Side-chain swaps in a minibinder for a SWIM zinc finger protein

The target was a SWIM zinc finger family protein from Plasticicumulans sp.

Target sequence: MSETLETLLTPMTLVRSTDRATLQRAQPYAEGDAITWLTVEPQRLEARVQGSRPQPYVVEFAVRNDELRRRCNCPMGNEGGFCKHLAAVALAWLAGRAAAGLTEGELPTIRRHLQSLPAAELVELLMQHAVEDQALRARLLR

Starting binder sequence: QKKYRNYLRLIRKLRNNPEARKEFKEFVRKLLEGDEDAEELFEEFLSKVMPPEERKAFKFENFMEMLPIFAFMLGDDPEEVKKVLQ

Modelled complex:
């Protein structure tokens, strides 16, 4: 009964959320290897977007209370703006790139991302996933 | 989401090819005039910008859903872009 990303994150929603310059700048990110897909589910996706800085940005689209929520921790996203990182993830998701998520080409990117995170952030990330993932909990409790 | 799988490549092709971009603008102009069948206009557009073997990847309904993105990224005339977004 609930809305999903497919019903809420549409081509029209994307164009109404951003401007031409932002969407045009997002296209190389969406087509290239800048995006690492971490979670892709009917009501939520999470990805990393590699910019010019060593630490990639975190992007999330989620359906909450039948509304589309979006977040990016870049400077513009922290101010509530619809940044090029959000636009890139939306474009790539619409184009089906999320279905190919964890290819061998993305594993080095995932490793670099994990290596760039401070320990406290790694612990918090694992705790958030451990709450929801029984297999992960089992591994961590060994 | 898989139904728009080939559309990023199409957007890039159109952005990089002035003649194809001209054909896209003509397609939008005719579409907004409303005098011709939209699916026939779409098929004509595809025939002018890609070889026959590539055309099967683009279904009319999916293309029309993506049209706002195409117009937004490729359109030169702000008024025509606004009309597509309506």
């Amino acid at each position: 009964m609930s809305e999903t990303l497919e019903t809420l994150l549409t081509p029209m929603t994307l164009v109404r959320s951003t401007d031409r310059a932002t969407l045009q700048r997002a296209q190389p990110y969406a087509e290239g290897d800048a995006i690492t897909w971490l979670t892709v589910e009917p009501q939520r996706l999470e990805a990393r977007v590699q910019g010019s800085r060593p630490q990639p940005y975190v992007v999330e689209f989620a359906v909450r209370n039948d509304e589309l929520r979006r977040r990016c921790n870049c400077p513009m996203g922290n101010e509530g703006g619809f940044c090029k990182h959000l636009a890139a993830v939306a474009l790539a998701w619409l184009a089906g790139r999320a279905a190919a998520g964890l290819t061998e080409g993305e594993l080095p990117t995932i490793r670099r991302h994990l290596q760039s995170l401070p320990a406290a952030e790694l612990v918090e990330l694992l705790m958030q996933h451990a709450v929801e993932d029984q297999a992960l909990r089992a591994r961590l409790l060994r | 989401q898989k139904k728009y799988r080939n559309y990023l490549r199409l957007i890039r092709k159109l952005r990089n090819n002035p003649e194809a971009r001209k054909e896209f603008k003509e397609f939008v102009r005719k579409l907004l005039e409303g005098d011709e069948d939209a699916e026939e206009l779409f098929e004509e557009f595809l025939s002018k910008v890609m070889p026959p073997e590539e055309r099967k990847a683009f279904k009319f309904e999916n293309f029309m859903e993506m049209l706002p993105i195409f117009a937004f990224m490729l359109g030169d005339d702000p008024e025509e872009v606004k009309k597509v977004l309506q």

Nothing here was measured experimentally; all structures and binding effects are computational predictions.

The first design made the swap Arg12Tyr in the binder's first helix, where the arginine had packed against the target's Glu31 and formed a salt bridge with it. The predicted outcome was a loss of affinity. Tyr12 only grazed target Gln27. A neutral ring cannot pair with a carboxylate as arginine does, so the missing salt bridge was the likely cause. The starting design remained the running best.

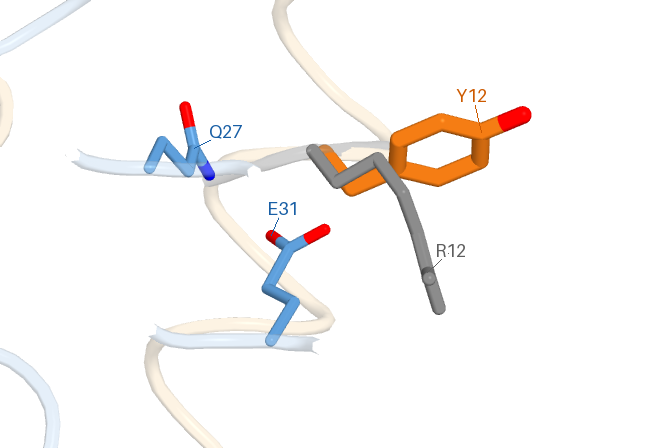
Arg12Tyr near target Gln27 and Glu31, with the old side chain in gray, the new one in orange and target residues in blue. These views use one predicted model apiece and draw its polar contacts as dashes; a bond that most other predictions lack is treated as absent in the text.

Leu8Ala shortened a residue one turn earlier, which had rested against target Ala30, Glu31, Leu91 and Ala95 and made a backbone hydrogen bond to Gln27. In the model, this left an about equally good binder. Of those partners, Ala8 kept only Glu31. The pose shifted, however, bringing binder Lys3 against target Gly96 and Ala99 and letting binder Tyr4 hydrogen-bond to Gln27, which may have compensated. The swap was not kept.

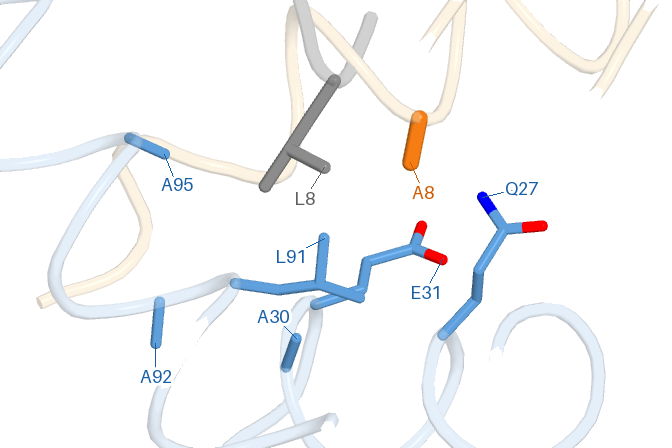
Leu8Ala among target Gln27, Ala30, Glu31, Leu91 and Ala95.

Next came Tyr4Leu + Ala71Pro + Leu85Gln. Tyr4 had packed on target Pro11 and Leu94, and Ala71 in helix 5 had brushed target Arg20. Leu85 in helix 6 had lain against target Met12 and Val15, with a backbone hydrogen bond to Arg16. The predicted hold on the target became far looser, and no reliable bound arrangement emerged. Proline can disrupt a helix, and the other swaps altered nonpolar contacts, but their effects could not be separated.

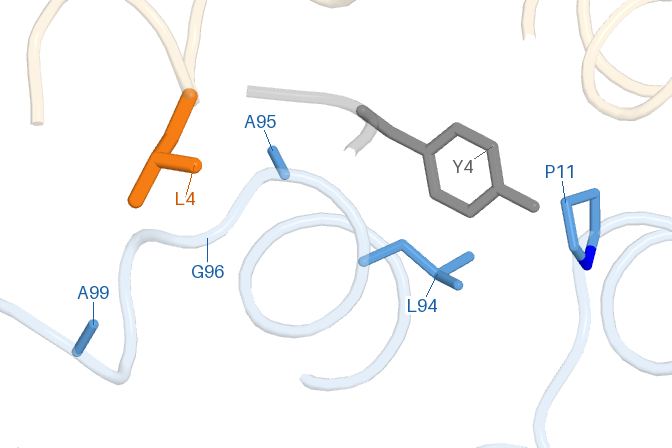
Tyr4Leu laid onto the earlier design's pose, near target Pro11, Leu94 and Ala95.

Arg12Gln + Ile69Thr + Phe72Tyr changed the partner of target Glu31 along with two residues of helix 5. Ile69 had contacted target Pro11, Val15 and Leu91, while Phe72 had touched Val15, Thr18, Asp19, Arg20 and Leu23. Computed binding was much weaker, and the binder could not be placed with confidence. Removing the charge while bringing hydroxyl groups to a largely nonpolar patch plausibly hurt, though no single swap could be blamed.

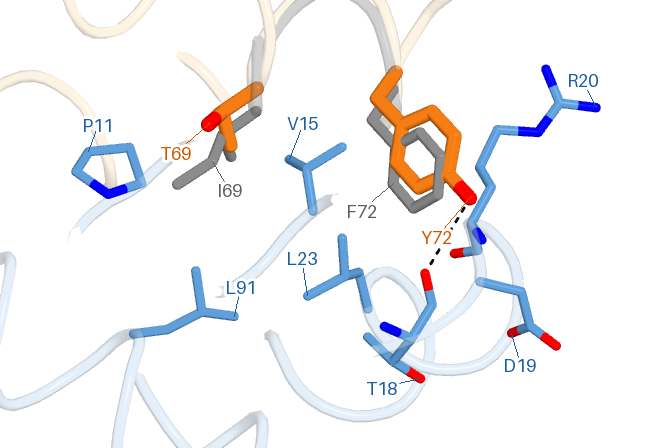
Phe72Tyr and Ile69Thr beside target Pro11, Val15, Arg20, Leu23 and Leu91.

Leu8Met + Asp76Ser + Leu85Trp revisited the leucines lying on the target's Leu91 and Met12 patches, and changed a loop aspartate that had skimmed target Arg20. Checked in silico, this looked like a large downgrade. Met8 preserved the leucine's packing partners, but neither Ser76 nor Trp85 held a steady contact, and binder Phe72 lost its backbone hydrogen bond to Arg20. The bulky tryptophan may have fitted poorly, although it was not tested alone.

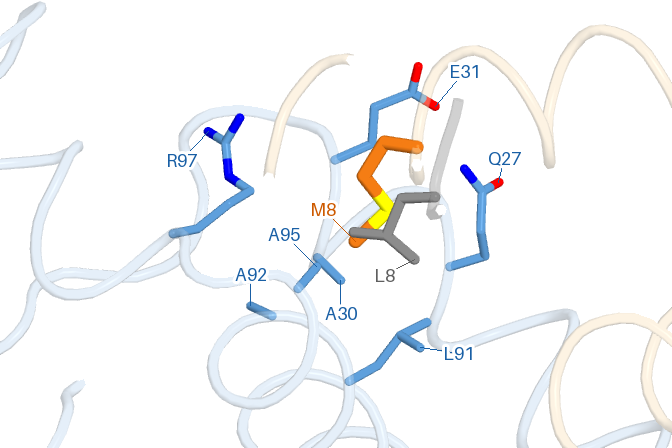
Leu8Met with target Ala30, Glu31, Leu91 and Ala95.

In Arg15His + Glu65Asp + Leu85Pro, the outgoing arginine had packed on target Gln24 and hydrogen-bonded to Gln27. Glu65 had lightly touched target Pro11, and Leu85 had covered Met12 and Val15. Affinity was predicted to fall. Asp65 still grazed Pro11, but His15 and Pro85 made no lasting contact, probably because they lacked the old side chains' reach. A new salt bridge from binder Glu79 to target Arg16 was apparently not enough to compensate.

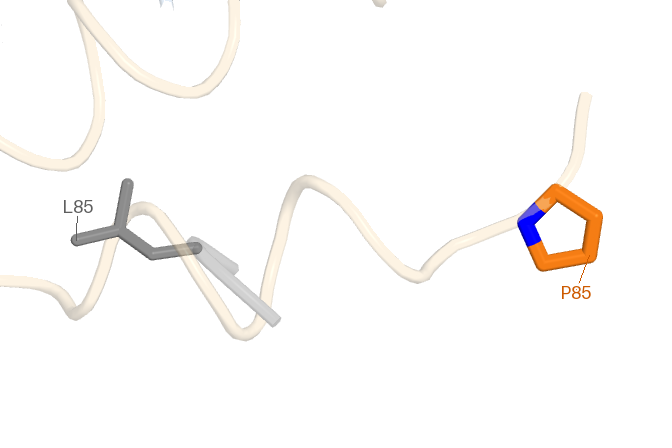
Leu85Pro, with the old binder laid onto the new pose and no target residue close enough to draw.

Phe72Leu replaced the ring that had packed on target Val15, Thr18, Asp19, Arg20 and Leu23. It left the binder stronger in the prediction and became the running best. Leu72 retained Val15, Asp19, Leu23 and the backbone hydrogen bond to Arg20. Binder Pro78 now met Arg20, and binder Lys82 hydrogen-bonded to the target backbone at Val15 and Thr18. A smaller but still nonpolar side chain may have let helix 6 settle closer.

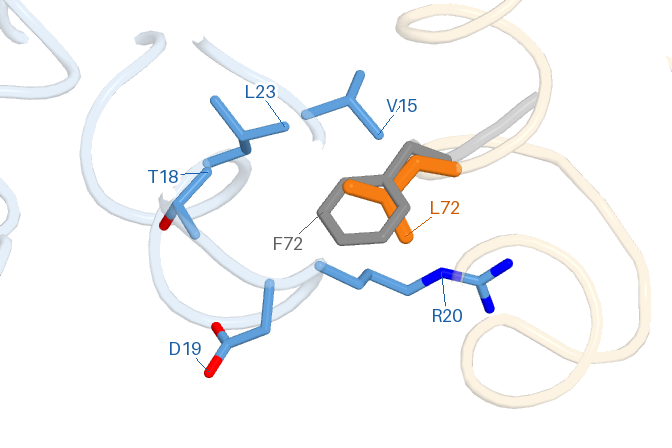
Phe72Leu among target Val15, Thr18, Asp19, Arg20 and Leu23.

Lys2Tyr + Arg9Phe + Asp77Pro altered peripheral residues: Lys2 had brushed target Gly96 and Ala99, Arg9 had brushed Glu31, and Asp77 had brushed Arg20. The modelled hold was neither clearly tighter nor looser, and the running best stood. Neither ring found a steady partner, while Pro77 still grazed Arg20. As the pose shifted, binder Gln1 lost contacts and binder Arg5 reached the target backbone at Glu31 and Gly32, perhaps an even trade.

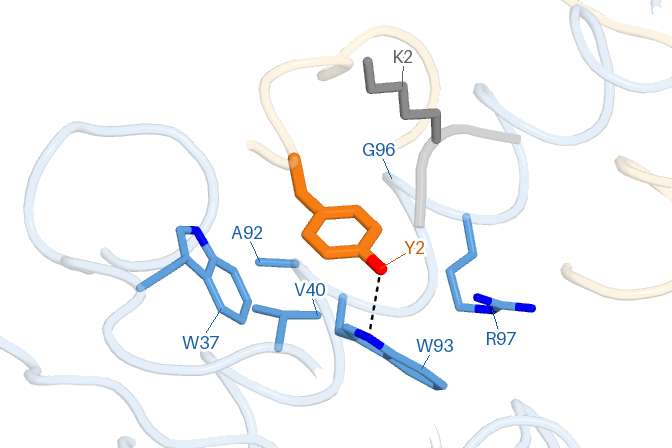
Lys2Tyr, with the old binder laid onto the new pose, near target Trp37, Trp93, Gly96 and Arg97.

The next design was Lys3Gly + Leu8Met + Met73Val. Lys3 had lacked a stable contact, Leu8 had packed on target Ala30, Glu31, Leu91 and Ala95, and Met73 had lain across Leu23, Gln24 and Gln27. Tighter binding was computed, and all three swaps entered the running best. Gly3 skimmed target Ala99, Met8 kept the leucine's partners except Ala95, and Val73 traded the methionine's packing for a backbone hydrogen bond to Arg20. The pose moved, setting binder Tyr4 on target Ala95 and binder Tyr7 on Ala98 and Ala99. Small alanines let aromatic rings lie close to a helix, which may explain the gain, but no individual swap could take the credit.

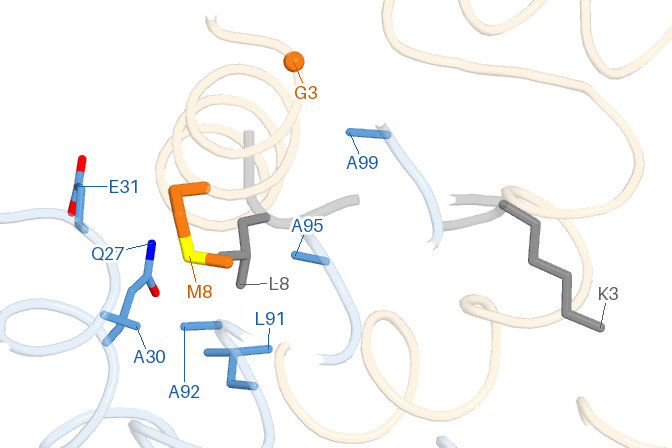
Leu8Met and Lys3Gly with target Ala30, Glu31, Leu91, Ala95 and Ala99.

Arg12Gly removed the side chain that formed a salt bridge with target Glu31. In silico it looked like a major downgrade. Gly12 had no steady contact, and small gains elsewhere did not make up for it. As with tyrosine, the charge pair was gone, and glycine's flexibility may also have destabilized the helix. Arg12 stayed.

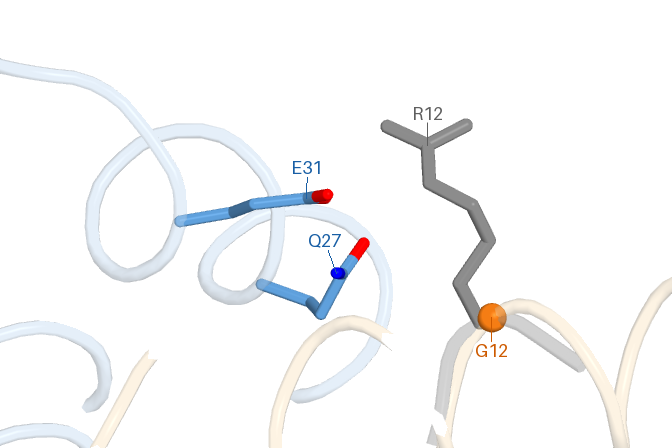
Arg12Gly opposite target Gln27 and Glu31.

Arg5Lys changed a helix 1 residue that had hydrogen-bonded to the backbone of target Glu31 and formed a salt bridge with Asp33. The prediction was essentially no change in affinity. Lys5 preserved both interactions and also reached the backbone of Gly32, suggesting that either long, positive side chain suited this acidic stretch. The running best kept its arginine.

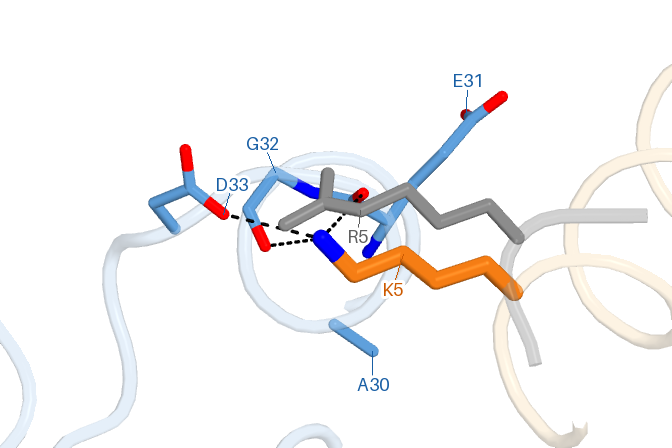
Arg5Lys beside target Ala30, Glu31, Gly32 and Asp33.

Lys82Glu reversed the charge of a helix 6 residue that had packed on target Met12. The resulting binder was predicted to be about as good, and the swap was not adopted. Glu82 lay against the same methionine, so this contact probably depended more on the side chain's carbon stem than on its charged tip.

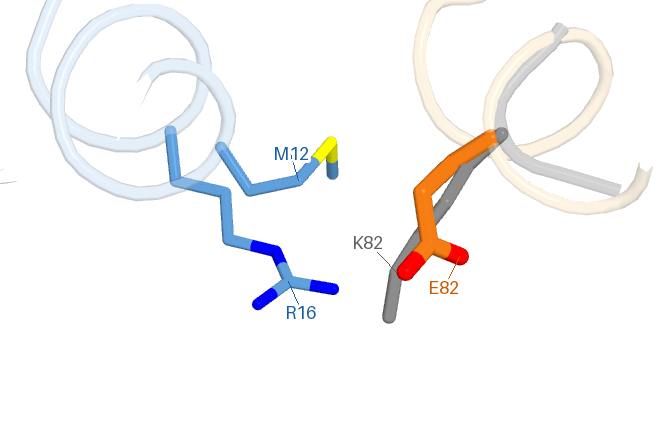
Lys82Glu near target Met12 and Arg16.

Arg5His + Tyr7Trp + Glu65Phe followed. Arg5 had engaged target Glu31 and Asp33, Tyr7 had covered Ala95, Ala98 and Ala99, and Glu65 had grazed Pro11. The computed hold loosened. Trp7 kept the alanine contacts and Phe65 gained packing on target Pro11, Leu94 and Arg97, but His5 only brushed Glu31 and Gly32. Histidine is shorter and mostly uncharged, so losing the Asp33 salt bridge may have outweighed the added packing.

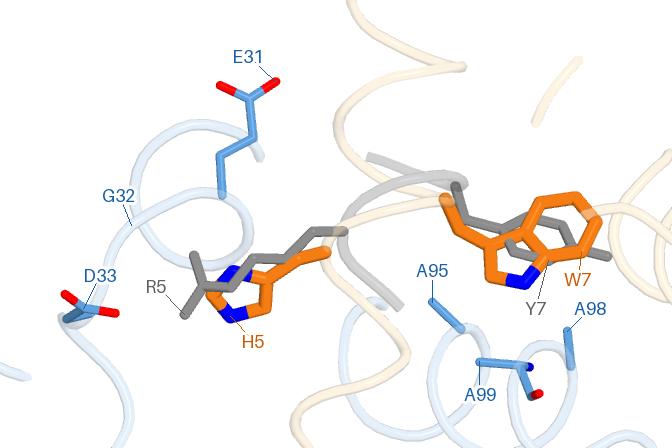
Tyr7Trp and Arg5His with target Glu31, Asp33, Ala95, Ala98 and Ala99.

In Leu74Met + Lys82Tyr, the helix 5 leucine had made only glancing contact with target Arg20, and the lysine had rested on Met12. The calculation gave tighter binding, and the pair joined the running best. Met74 and Tyr82 kept the same partners, while binder Tyr7 lost target Ala95. Aromatic rings often pack well on methionine, but the contacts did not explain the gain or show which swap produced it.

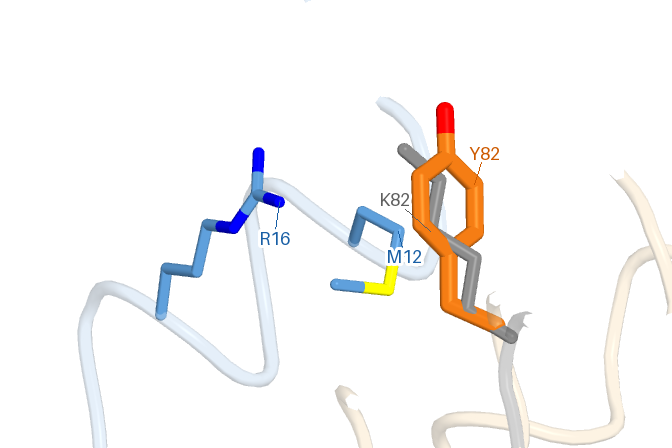
Lys82Tyr next to target Met12 and Arg16.

Arg12Lys + Pro68Gln changed the arginine paired with target Glu31 and a helix 5 proline seated on target Met12 and Val15. The computational check showed a severe downgrade, with no dependable pose. Lysine kept the positive charge but has less reach and fewer hydrogen-bond donors than arginine, and glutamine brought a polar group to a nonpolar patch. Either or both could have been responsible.

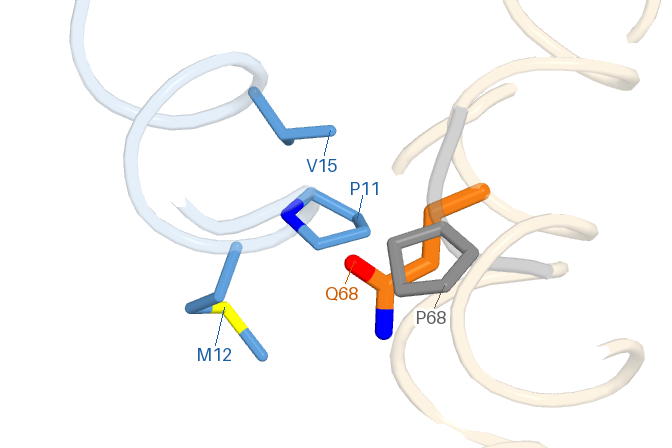
Pro68Gln near target Pro11, Met12 and Val15.

Lys59Glu + Glu65Met + Glu79Phe replaced a loop lysine that had touched target Gly101, the glutamate skimming target Pro11, and a helix 6 glutamate paired with target Arg16. The predicted result was lower affinity. Glu59 came close to the like-charged target Glu106, Met65 still only grazed Pro11, and Phe79 packed on Met12 and Arg16 without the salt bridge. Added repulsion and a lost charge pair were the likely costs, and the swaps were dropped.

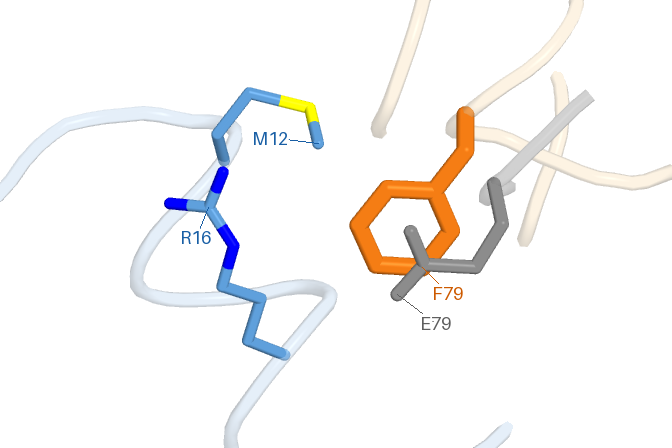
Glu79Phe beside target Met12 and Arg16.

The best design overall carried Lys3Gly + Leu8Met + Phe72Leu + Met73Val + Leu74Met + Lys82Tyr. It was predicted to bind far better than the starting design, with a confidently modelled interface.

Its sequence: QKGYRNYMRLIRKLRNNPEARKEFKEFVRKLLEGDEDAEELFEEFLSKVMPPEERKAFKFENFMEMLPIFALVMGDDPEEVYKVLQ

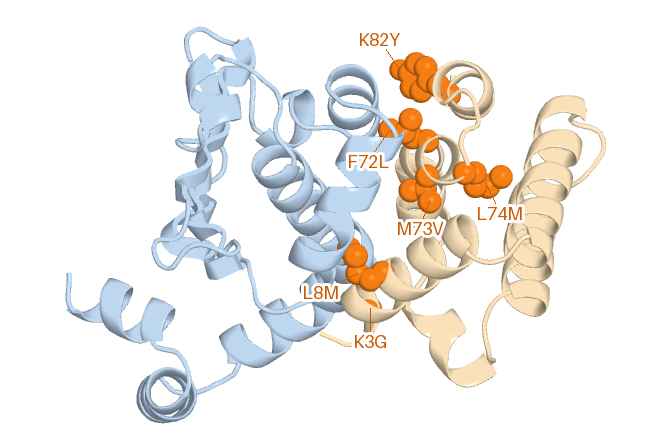
The whole final complex, with the target in pale blue, the binder in pale orange and the side chains that differ from the start as orange spheres.

The predictions favored a binder with nonpolar packing flanked by matched charges. The clearest preference was for binder Arg12 opposite target Glu31, since every design that replaced it fared worse, including both single swaps. Binder position 5 accepted arginine or lysine near target Asp33. Binder Arg15, facing target Gln24 and Gln27, and binder Glu79, facing target Arg16, also looked worth keeping, though they were changed only in combinations.

For packing, binder Tyr4 and Tyr7 lay along the target's alanine-rich helix, joined by Met66. Binder Met8 and Ile69 met target Leu91, although position 8 tolerated alanine in the starting design. Binder Pro68 and Tyr82 covered target Met12, and position 72 favored leucine over phenylalanine against target Val15 and Leu23.

With less certainty, because the swaps came in groups, the predictions argued against polar residues at binder positions 68 and 69, proline at 71, replacing Leu85, and a negative charge at 59 near target Glu106. Designs that gave up a salt bridge fared worse in the calculations even when they gained aromatic packing.